Researcher: This site on the TfoX-like protein from Roseobacteraceae mixes acidic side chains with hydrophobic ones, mostly on helices. How does an antibody Fv cover the greasy parts without burying charges unpaired?

The target sequence is: MALGDSDIAFALELFEPLGDLTTRRMFGGMAIYHQGVIFALLRSDATLLLKAEGDFRARLEADGWDRWTHTRKNGTETSMPYYIIPSEVLDDPESASDLARASLDSR

The starting Fv is: VH: QVQLQESGGGLVQPRGSLKLSCAASGFTFKDYPMNWVRQAPGKGLEWVARILNRGVLSATYYADSVRDRFTISRDDSQSMLYLQMNNLKTEDTGIYYCVRYQNYLNFNYWGQGTTLTVSS VL: DIQLTQSPSSLAVSAGEKVTMNCKSSQNLLLKIVKRTALAWYRQKPGQSPKLLIYWASTRQSGVPDRFTGSGSGTDFTLTISSVQAEDLAVYYCKQYFSGHTFGGGTKLEIK

Predicted structure:
């Protein structure tokens, strides 16, 4: 399935308060950057993911966020440092932008 | 409190030009995309143009009815939104609203409007 | 481009009556990223700027009275006013924000 222009526009508008957003095709989806630093990934199925490292990653996991995992052809799973953004955060641009800033600060 | 105040409307002849302004206050203007919406006399609402916030590659979007005649722009240092209107037509007559959404989804903050009349 | 068709174009009712007005979209307005329908309703009273009433098809904006209800899915949407008041004299617009922004032609509500 192709990633829809409307879903891309929604994701970019969600993070517009950060400013200085750029994008690049990545993993069949779209990576989202602020000032050249990646913080989010929009998958081809329209799942929006937040990159998290260090203490921020631990906080997201404690809050019950699901980590992106991928099952390879041989059956092994690969975990990526990206977490599925919950629907309640997608409804709240202020919260989404605050979390995006926390993602950027975790680098 | 978010406030939007349009100005610059007036009477213009067909094929003329006019520039509208919108002064914004009560929020961090540079962080928000801005829009113009118009309403012809006794008619419905029509979205006209959108400009994204600073730092997005200067993305501007136009309704087909105004493409290549209107230019939306912004001055973030002065918290001003502009609409340069060229080659005006009688069908461009109406009230022009400066709008900001409350969240990026919907227009919840509207100015009071400024009136453009295009008439011989 | 997405077209919105509103019906009826106008209607008149007595205060206290129930009003139903419709909006039909030329395509489905479901945003997959949020699993919600990008349809809003606005009210424009005479001489005033439009005011947001409903978004996501059925979510009432803060401060909007309970008598306003949005419903529908897919391409067919309804705004209902359960007990019309004199202050509800207005034109009501639906708007899609799935791709760009498009308003319907409006439904004018008059109070007899």
């Amino acid at each position: 399935m192709a990633l829809g222009d409307s879903d891309i526009a929604f994701a970019l508008e969600l993070f517009e308060p950060l400013g200085d957003l750029t994008t690049r095709r990545m993993f069949g989806g779209m990576a989202i950057y602020h000032q050249g630093v990646i913080f989010a990934l929009l998958r081809s199925d329209a799942t929006l993911l937040l990159k998290a490292e260090g203490d921020f990653r631990a906080r997201l996991e404690a809050d019950g966020w699901d980590r992106w995992t991928h099952t390879r052809k041989n059956g092994t799973e690969t975990s990526m440092p990206y977490y599925i953004i919950p629907s309640e955060v997608l409804d709240d641009p202020e919260s989404a932008s605050d979390l995006a800033r926390a993602s950027l600060d975790s680098r | 409190q978010v406030q939007l105040q349009e100005s610059g409307g007036g009477l213009v002849q067909p094929r003329g030009s006019l520039k509208l302004s919108c002064a914004a206050s009560g929020f961090t203007f540079k962080d928000y995309p801005m829009n113009w919406v118009r309403q012809a006399p006794g008619k419905g609402l029509e979205w006209v143009a959108r400009i994204l916030n600073r730092g997005v590659l200067s993305a501007t979007y136009y309704a087909d009815s105004v493409r290549d005649r209107f230019t939306i722009s912004r001055d973030d240092s002065q918290s001003m939104l502009y609409l340069q209107m060229n080659n005006l037509k009688t069908e461009d007559t109406g009230i022009y609203y400066c709008v900001r959404y409350q969240n990026y989804l919907n227009f919840n903050y509207w100015g009071q409007g400024t009136t453009l009349t295009v008439s011989s | 481009d997405i077209q919105l068709t509103q019906s009826p174009s106008s209607l008149a009712v007595s205060a206290g009556e129930k009003v139903t007005m419709n909006c039909k979209s030329s395509q489905n307005l479901l945003l997959k990223i949020v699993k919600r329908t990008a349809l809003a309703w606005y009210r424009q009273k005479p001489g005033q700027s439009p005011k947001l009433l409903i978004y996501w098809a059925s979510t009432r904006q803060s401060g909007v009275p309970d008598r306003f209800t949005g419903s529908g899915s897919g391409t067919d949407f309804t705004l209902t006013i359960s007990s019309v008041q004199a202050e509800d004299l207005a034109v009501y617009y639906c708007k899609q924000y799935f791709s760009g922004h498009t308003f319907g032609g409006g439904t004018k509500l008059e109070i007899k």

Modeller: Structures and outcomes here are all computed, with every verdict on binding drawn from a predicted interface rather than a measurement. Numbering runs sequentially along each chain. Antibody residues are marked heavy or light, and the others are the target's.

At the start, the heavy loops face Glu13 and Glu16, while light CDR-L1 reaches Asp7, Asp91 and the hydrophobic patch around Phe10. Each mutant is compared with the reference, the best design so far.

Researcher: Take heavy R50V+N103D+Y104R with light L31I. Heavy Arg50 forms salt bridges with Glu13 and Glu16. In CDR-H3, heavy Asn103 grazes Pro93 and heavy Tyr104 lies against Glu13, Leu14 and Pro93. Light Leu31 touches Ser6.

Modeller: The mutant comes out far behind in the prediction, with no reliable pose. Removing salt bridges while placing charges near hydrophobic residues could explain it, but the mutations cannot be separated.

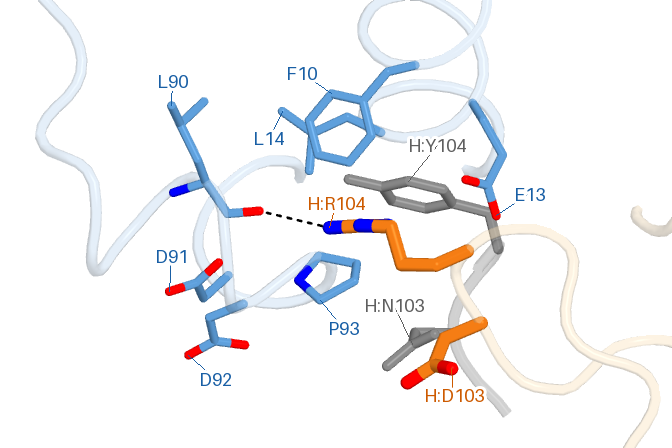
Heavy Y104R and N103D near target Glu13, Leu14 and Pro93, with old side chains gray, new ones orange and target residues blue. Here and below, any dashes link polar atoms that lie close in one sampled model; the text goes by what most predictions agree on, which may be fewer bonds.

Researcher: What about heavy P33R+R54H+N103L with light K32R? Heavy Pro33, in CDR-H1, rests on Glu16, heavy Arg54 skims Gly19 and Asp20, and heavy Asn103 grazes Pro93. The backbone of light Lys32 hydrogen-bonds to Asp7.

Modeller: Predicted affinity is higher, and this becomes the reference. Heavy Arg33 pairs with Glu13 and Glu16, while heavy Leu103 covers Phe10, Glu13, Leu14 and Pro93. Light Arg32 keeps the Asp7 bond, touches Met1 and Ala46, and bonds to the Ala2 backbone. Heavy His54 makes no lasting contact, and heavy Arg50 and Asn53 lose their bonds to Glu16. Better charge pairing and hydrophobic coverage probably outweigh those losses.

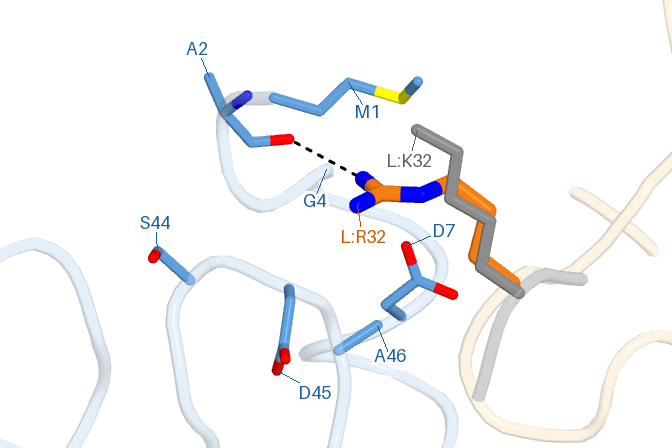
Light K32R near target Met1, Ala2, Asp7 and Ala46.

Researcher: Next is heavy R33E+L52Y with light F98H+S99T. Heavy Arg33 holds the glutamates and heavy Leu52 touches Glu16. In CDR-L3, light Phe98 rests on Ser6 and bonds to it through its backbone, while light Ser99 only brushes it.

Modeller: This is predicted to weaken binding greatly. The pose shifts, heavy Glu33 has no steady partner, and heavy Leu103 leaves Leu14 and Pro93. Heavy Tyr52 meets Ala9, light His98 bonds to Ser6, and light Thr99 touches Asp5. Charge reversal beside the glutamates is a likely contributor.

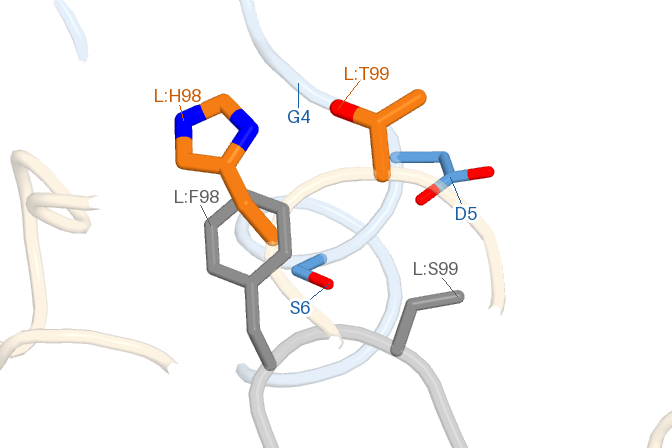
Light F98H and S99T near target Asp5 and Ser6.

Researcher: And heavy N53T with light F98Y? Heavy Asn53, in CDR-H2, now only skims Glu16 and Pro17, and light Phe98 sits on Ser6.

Modeller: The pair is predicted to boost binding, and both mutations are carried forward. Heavy Thr53 nestles against Glu16, bonding through backbone and side chain, although heavy Leu52 loses that contact. Light Tyr98 behaves as the phenylalanine did. A short hydroxyl side chain suits a nearby carboxylate, so threonine seems the likelier source of the gain.

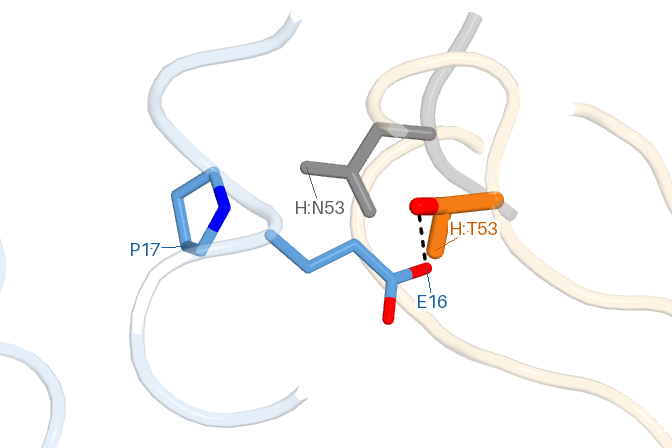
Heavy N53T near target Glu16 and Pro17.

Researcher: Consider heavy T53K+Y101K with light I33M+R36K. Heavy Thr53 bonds to Glu16 and heavy Tyr101 to Glu13. Light Ile33 sits among Asp7, Phe10, Ala11, Leu42 and Leu48, its backbone bonded to Asp7. Light Arg36 pairs with Asp91.

Modeller: Predicted affinity is far lower, and no trustworthy pose emerges. Lysines might seem suited to an acidic surface, but these replace fitted hydrogen bonds, and flexible methionine may fill the hydrophobic patch less well.

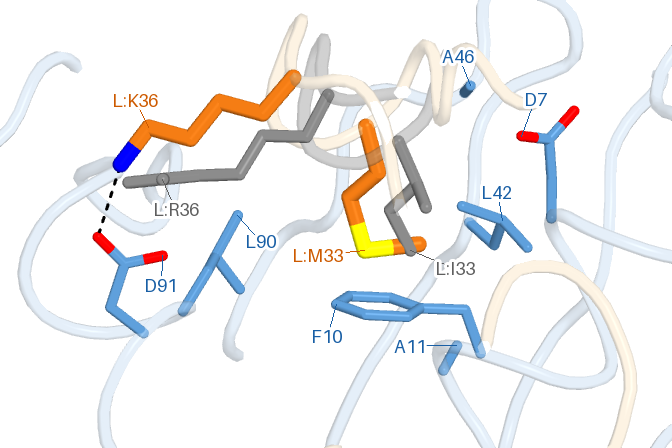
Light I33M and R36K near target Phe10, Leu42 and Asp91.

Researcher: How does heavy Y101N with light S99V fare? Heavy Tyr101 lies against Glu13 and bonds to it, while light Ser99 hardly reaches Ser6.

Modeller: It comes out behind in the prediction. Heavy Asn101 has no steady contact, and light Val99 remains marginal. Heavy Arg50 picks up Glu13, but heavy Leu103 loses Phe10, Glu13 and Leu14. The tyrosine may both reach the glutamate and brace its own loop.

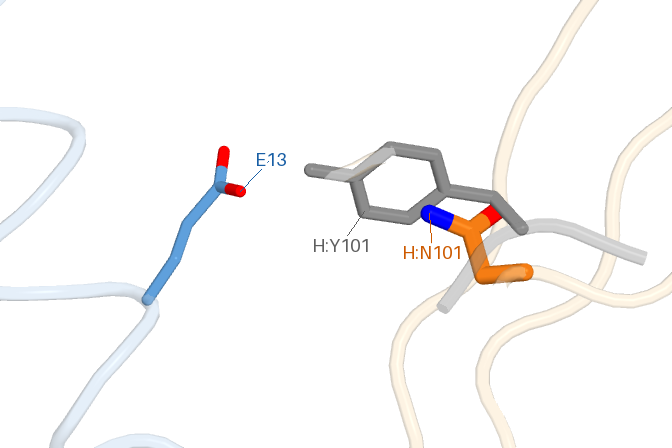
Heavy Y101N near target Glu13.

Researcher: What of light I33T+Y98M? Light Ile33 occupies the patch by Phe10, and light Tyr98 covers Ser6.

Modeller: Together they are predicted to be very harmful. With no dependable pose, I can only infer that a more polar residue in the patch, the loss of the ring, or both, unsettle the light chain.

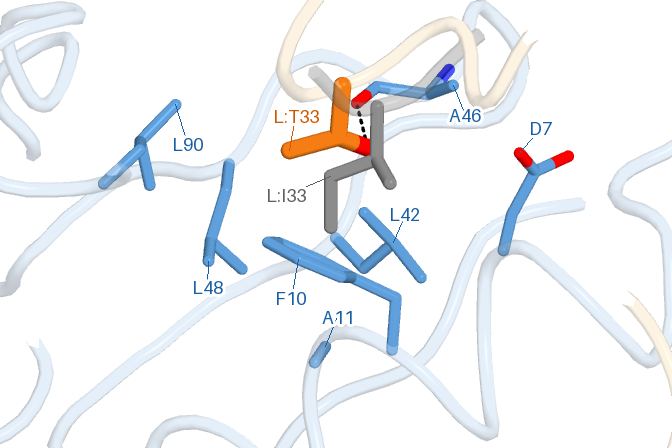
Light I33T near target Phe10, Ala11, Leu42 and Leu48.

Researcher: Then heavy Y101R with light L31Y+Y98R. Heavy Tyr101 bonds to Glu13, and light Leu31 and Tyr98 both contact Ser6.

Modeller: The prediction puts this mutant far behind, without a convincing pose. Arginine may not reproduce the fit of either tyrosine, and a ring at light 31 may crowd Ser6.

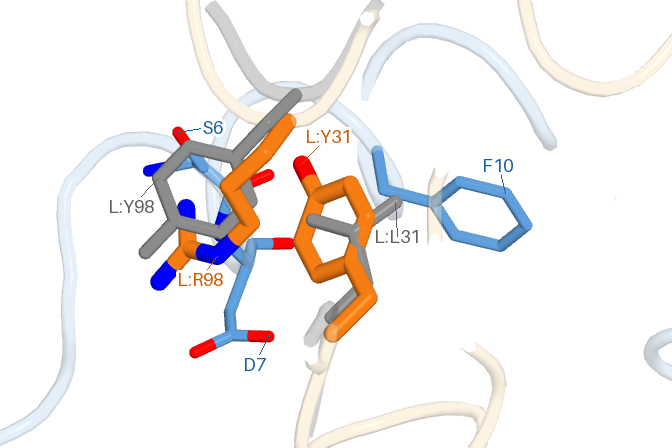
Light L31Y and Y98R, laid onto the reference pose, near target Ser6, Asp7 and Phe10.

Researcher: Suppose we take heavy Y104Q with light I33M+Y98Q. Heavy Tyr104 now contacts Phe10, Leu90, Asp91 and Pro93, and bonds to the Leu90 backbone. Light Ile33 is in its patch, and light Tyr98 is on Ser6.

Modeller: That is predicted to diminish binding sharply, and the placement is uncertain. Polar glutamines probably replace the rings' hydrophobic surface poorly, though methionine could share the blame.

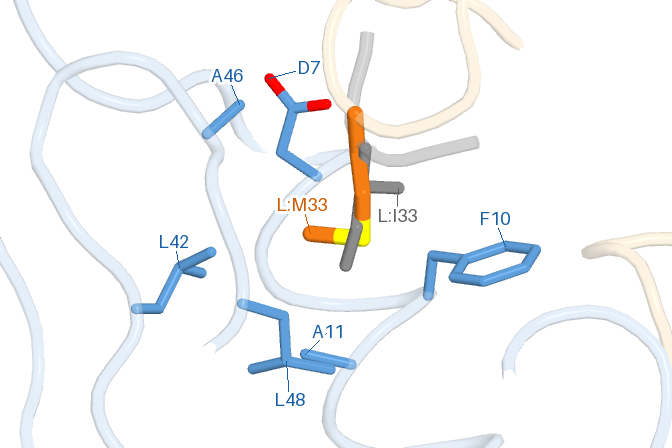
Light I33M near target Phe10, Leu42 and Leu48.

Researcher: And heavy Y104K with light L31I+Y98K+S99N? Heavy Tyr104 spans Phe10 and the stretch from Leu90 to Pro93. The light residues all adjoin Ser6, light Ser99 only loosely.

Modeller: Predicted affinity falls a long way. Heavy Lys104 keeps only Pro93, and light Lys98 touches Ser6 without the backbone bond. Light Ile31 moves to Phe10, and light Asn99 has no steady contact. Light Arg32 gains a salt bridge to Asp7, which apparently cannot offset the losses.

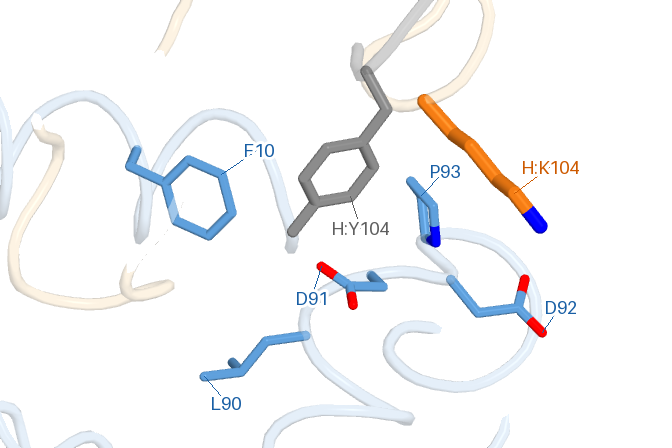
Heavy Y104K near target Phe10, Leu90, Asp91 and Pro93.

Researcher: Next, heavy T53N with light I33A+R36H. Heavy Thr53 bonds to Glu16, light Ile33 reaches into the patch as far as Leu42 and Leu48, and light Arg36 pairs with Asp91.

Modeller: These are predicted to weaken binding severely. Heavy Asn53 touches Glu16 without bonding, light Ala33 retains only Phe10, and light His36 offers Asp91 a hydrogen bond in place of a salt bridge. Light Trp56 also leaves Phe10. The cost is probably spread across these thinner contacts.

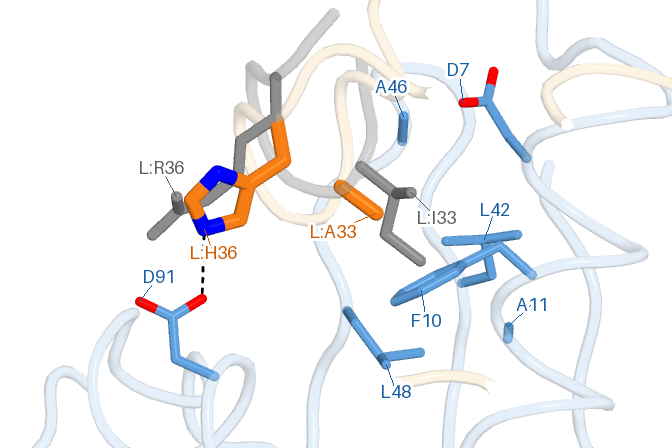
Light I33A and R36H near target Phe10, Leu42, Leu48 and Asp91.

Researcher: What happens with heavy L57N+Y104V and light Y98F? Heavy Leu57 has no regular target contact, heavy Tyr104 covers Phe10, Leu90, Asp91 and Pro93, and light Tyr98 sits on Ser6.

Modeller: The mutant comes out ahead in the prediction and becomes the reference. Heavy Val104 touches only Asp91 and Pro93, heavy Asn57 stays clear of the target, and light Phe98 preserves the Ser6 contacts. The contacts do not explain the gain, but they suggest that a small hydrophobic residue suffices at heavy 104.

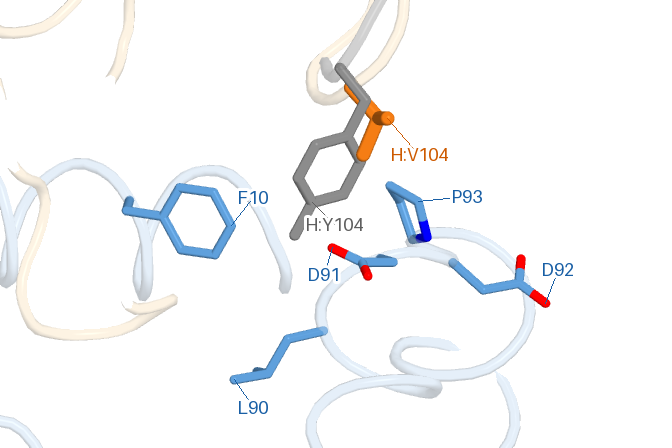
Heavy Y104V near target Asp91 and Pro93.

Researcher: How about light I33K+S99G? Light Ile33 is surrounded by Asp7, Phe10, Ala11, Leu42 and Leu48, whereas light Ser99 just brushes Ser6.

Modeller: The combination is predicted to be highly harmful, and no pose is reliable. Burying a charge among hydrophobic residues is the likeliest cost, though glycine could also loosen CDR-L3.

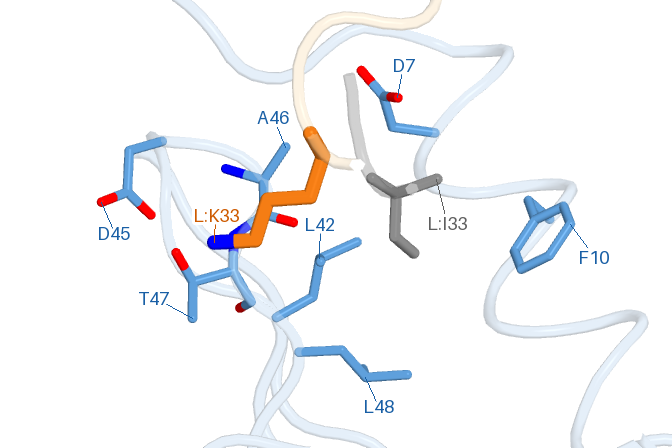
Light I33K, laid onto the reference pose, near target Phe10, Leu42 and Leu48.

Researcher: Now heavy R33K with light I33T. Heavy Arg33 pairs with both glutamates, and light Ile33 fills the patch.

Modeller: Predicted affinity is lower. Heavy Lys33 keeps the salt bridges, but heavy Thr53 loses Glu16. Light Thr33 retains Phe10 and Leu48 and adds bonds to the Asp7 and Ala46 backbones, yet gives up Ala11 and Leu42. Polar bonds may not repay that lost packing. Since threonine allows a pose here, light Y98M may have contributed to the earlier, larger drop.

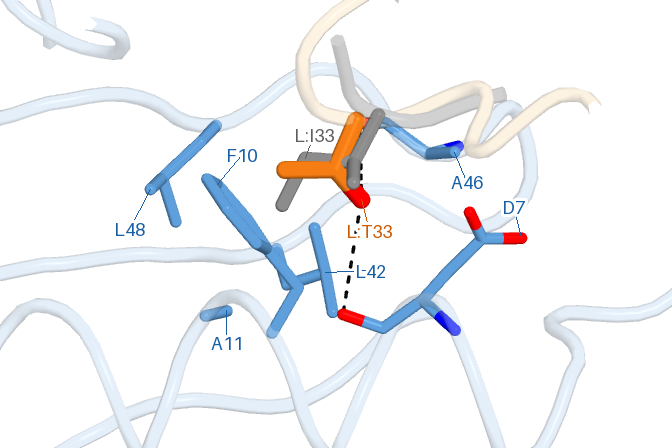
Light I33T near target Asp7, Phe10, Ala46 and Leu48.

Researcher: And heavy V56S with light R32P? Heavy Val56 leans on Glu16. Light Arg32 touches Met1 and Ala46 and bonds to Ala2 and Asp7.

Modeller: The pair is predicted to be harmless, with no clear gain, so the reference stays. Heavy Ser56 adds a hydrogen bond to Glu16. Light Pro32 merely rests on Asp7, but light Leu31 gains Asp7 and Phe10. Gains and losses may cancel.

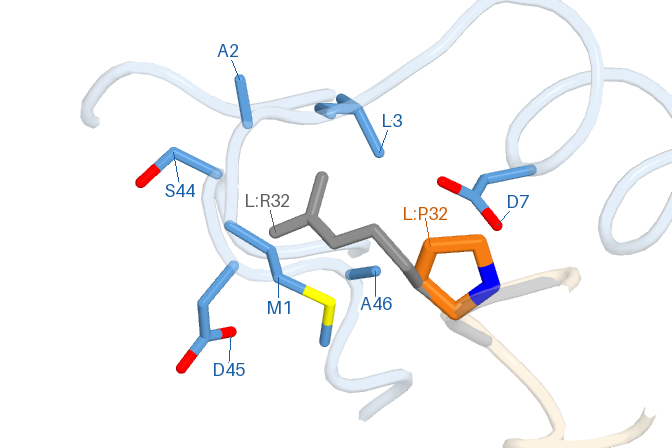
Light R32P near target Met1, Ala2, Asp7 and Ala46.

Researcher: What about heavy R33L+L52V? Heavy Arg33 bridges Glu13 and Glu16, and heavy Leu52 now only skims Glu16.

Modeller: This is predicted to diminish binding. Heavy Leu33 scarcely reaches Glu13, and heavy Val52 settles against Glu16. Heavy Arg50 takes up a salt bridge with Glu13, but heavy Val56 and Tyr101 lose packing. The glutamates seem better served by a positive charge at heavy 33.

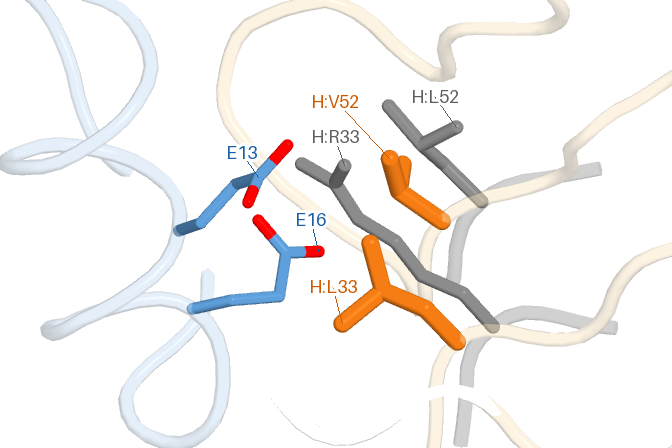
Heavy R33L and L52V near target Glu13 and Glu16.

Researcher: Which design is best overall, and what does this target want?

Modeller: The best carries heavy P33R+N53T+R54H+L57N+N103L+Y104V and light K32R. It comes out far ahead of the start in the prediction, with a confidently modelled interface.

Its sequence is: VH: QVQLQESGGGLVQPRGSLKLSCAASGFTFKDYRMNWVRQAPGKGLEWVARILTHGVNSATYYADSVRDRFTISRDDSQSMLYLQMNNLKTEDTGIYYCVRYQLVLNFNYWGQGTTLTVSS VL: DIQLTQSPSSLAVSAGEKVTMNCKSSQNLLLRIVKRTALAWYRQKPGQSPKLLIYWASTRQSGVPDRFTGSGSGTDFTLTISSVQAEDLAVYYCKQYFSGHTFGGGTKLEIK

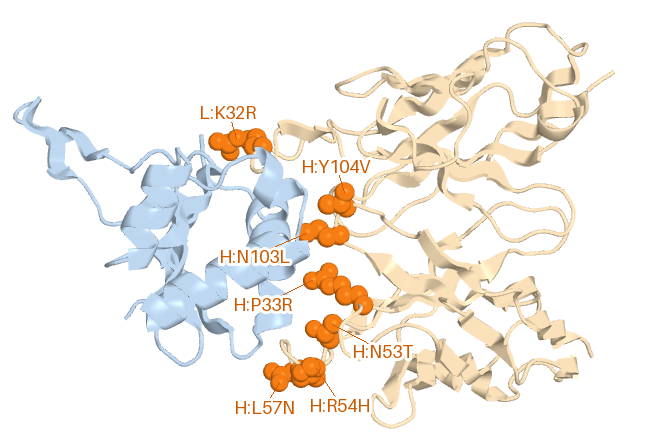
The final complex, target pale blue and binder pale orange, with side chains that differ from the start as orange spheres.

Modeller: Mutations always came in groups, so each position's role is inferred. For the acidic residues, the predictions favor arginine at heavy 33, tyrosine at heavy 101 and threonine at heavy 53 around Glu13 and Glu16, with arginine at light 36 facing Asp91.

For the hydrophobic surface, they favor isoleucine at light 33 beside Phe10, Leu42 and Leu48, leucine at heavy 103 over Leu14 and Pro93, and a nonpolar residue such as valine at heavy 104. Light Val34 and Trp56 complete the cover of Phe10. Phenylalanine or tyrosine suits light 98 over Ser6, while light 32 appears more forgiving.

They disfavor losing the positive charge at heavy 33, shrinking light Ile33 or making it polar, and scattering extra lysines or arginines across heavy 101 and 104 or light 98 simply because the site is acidic.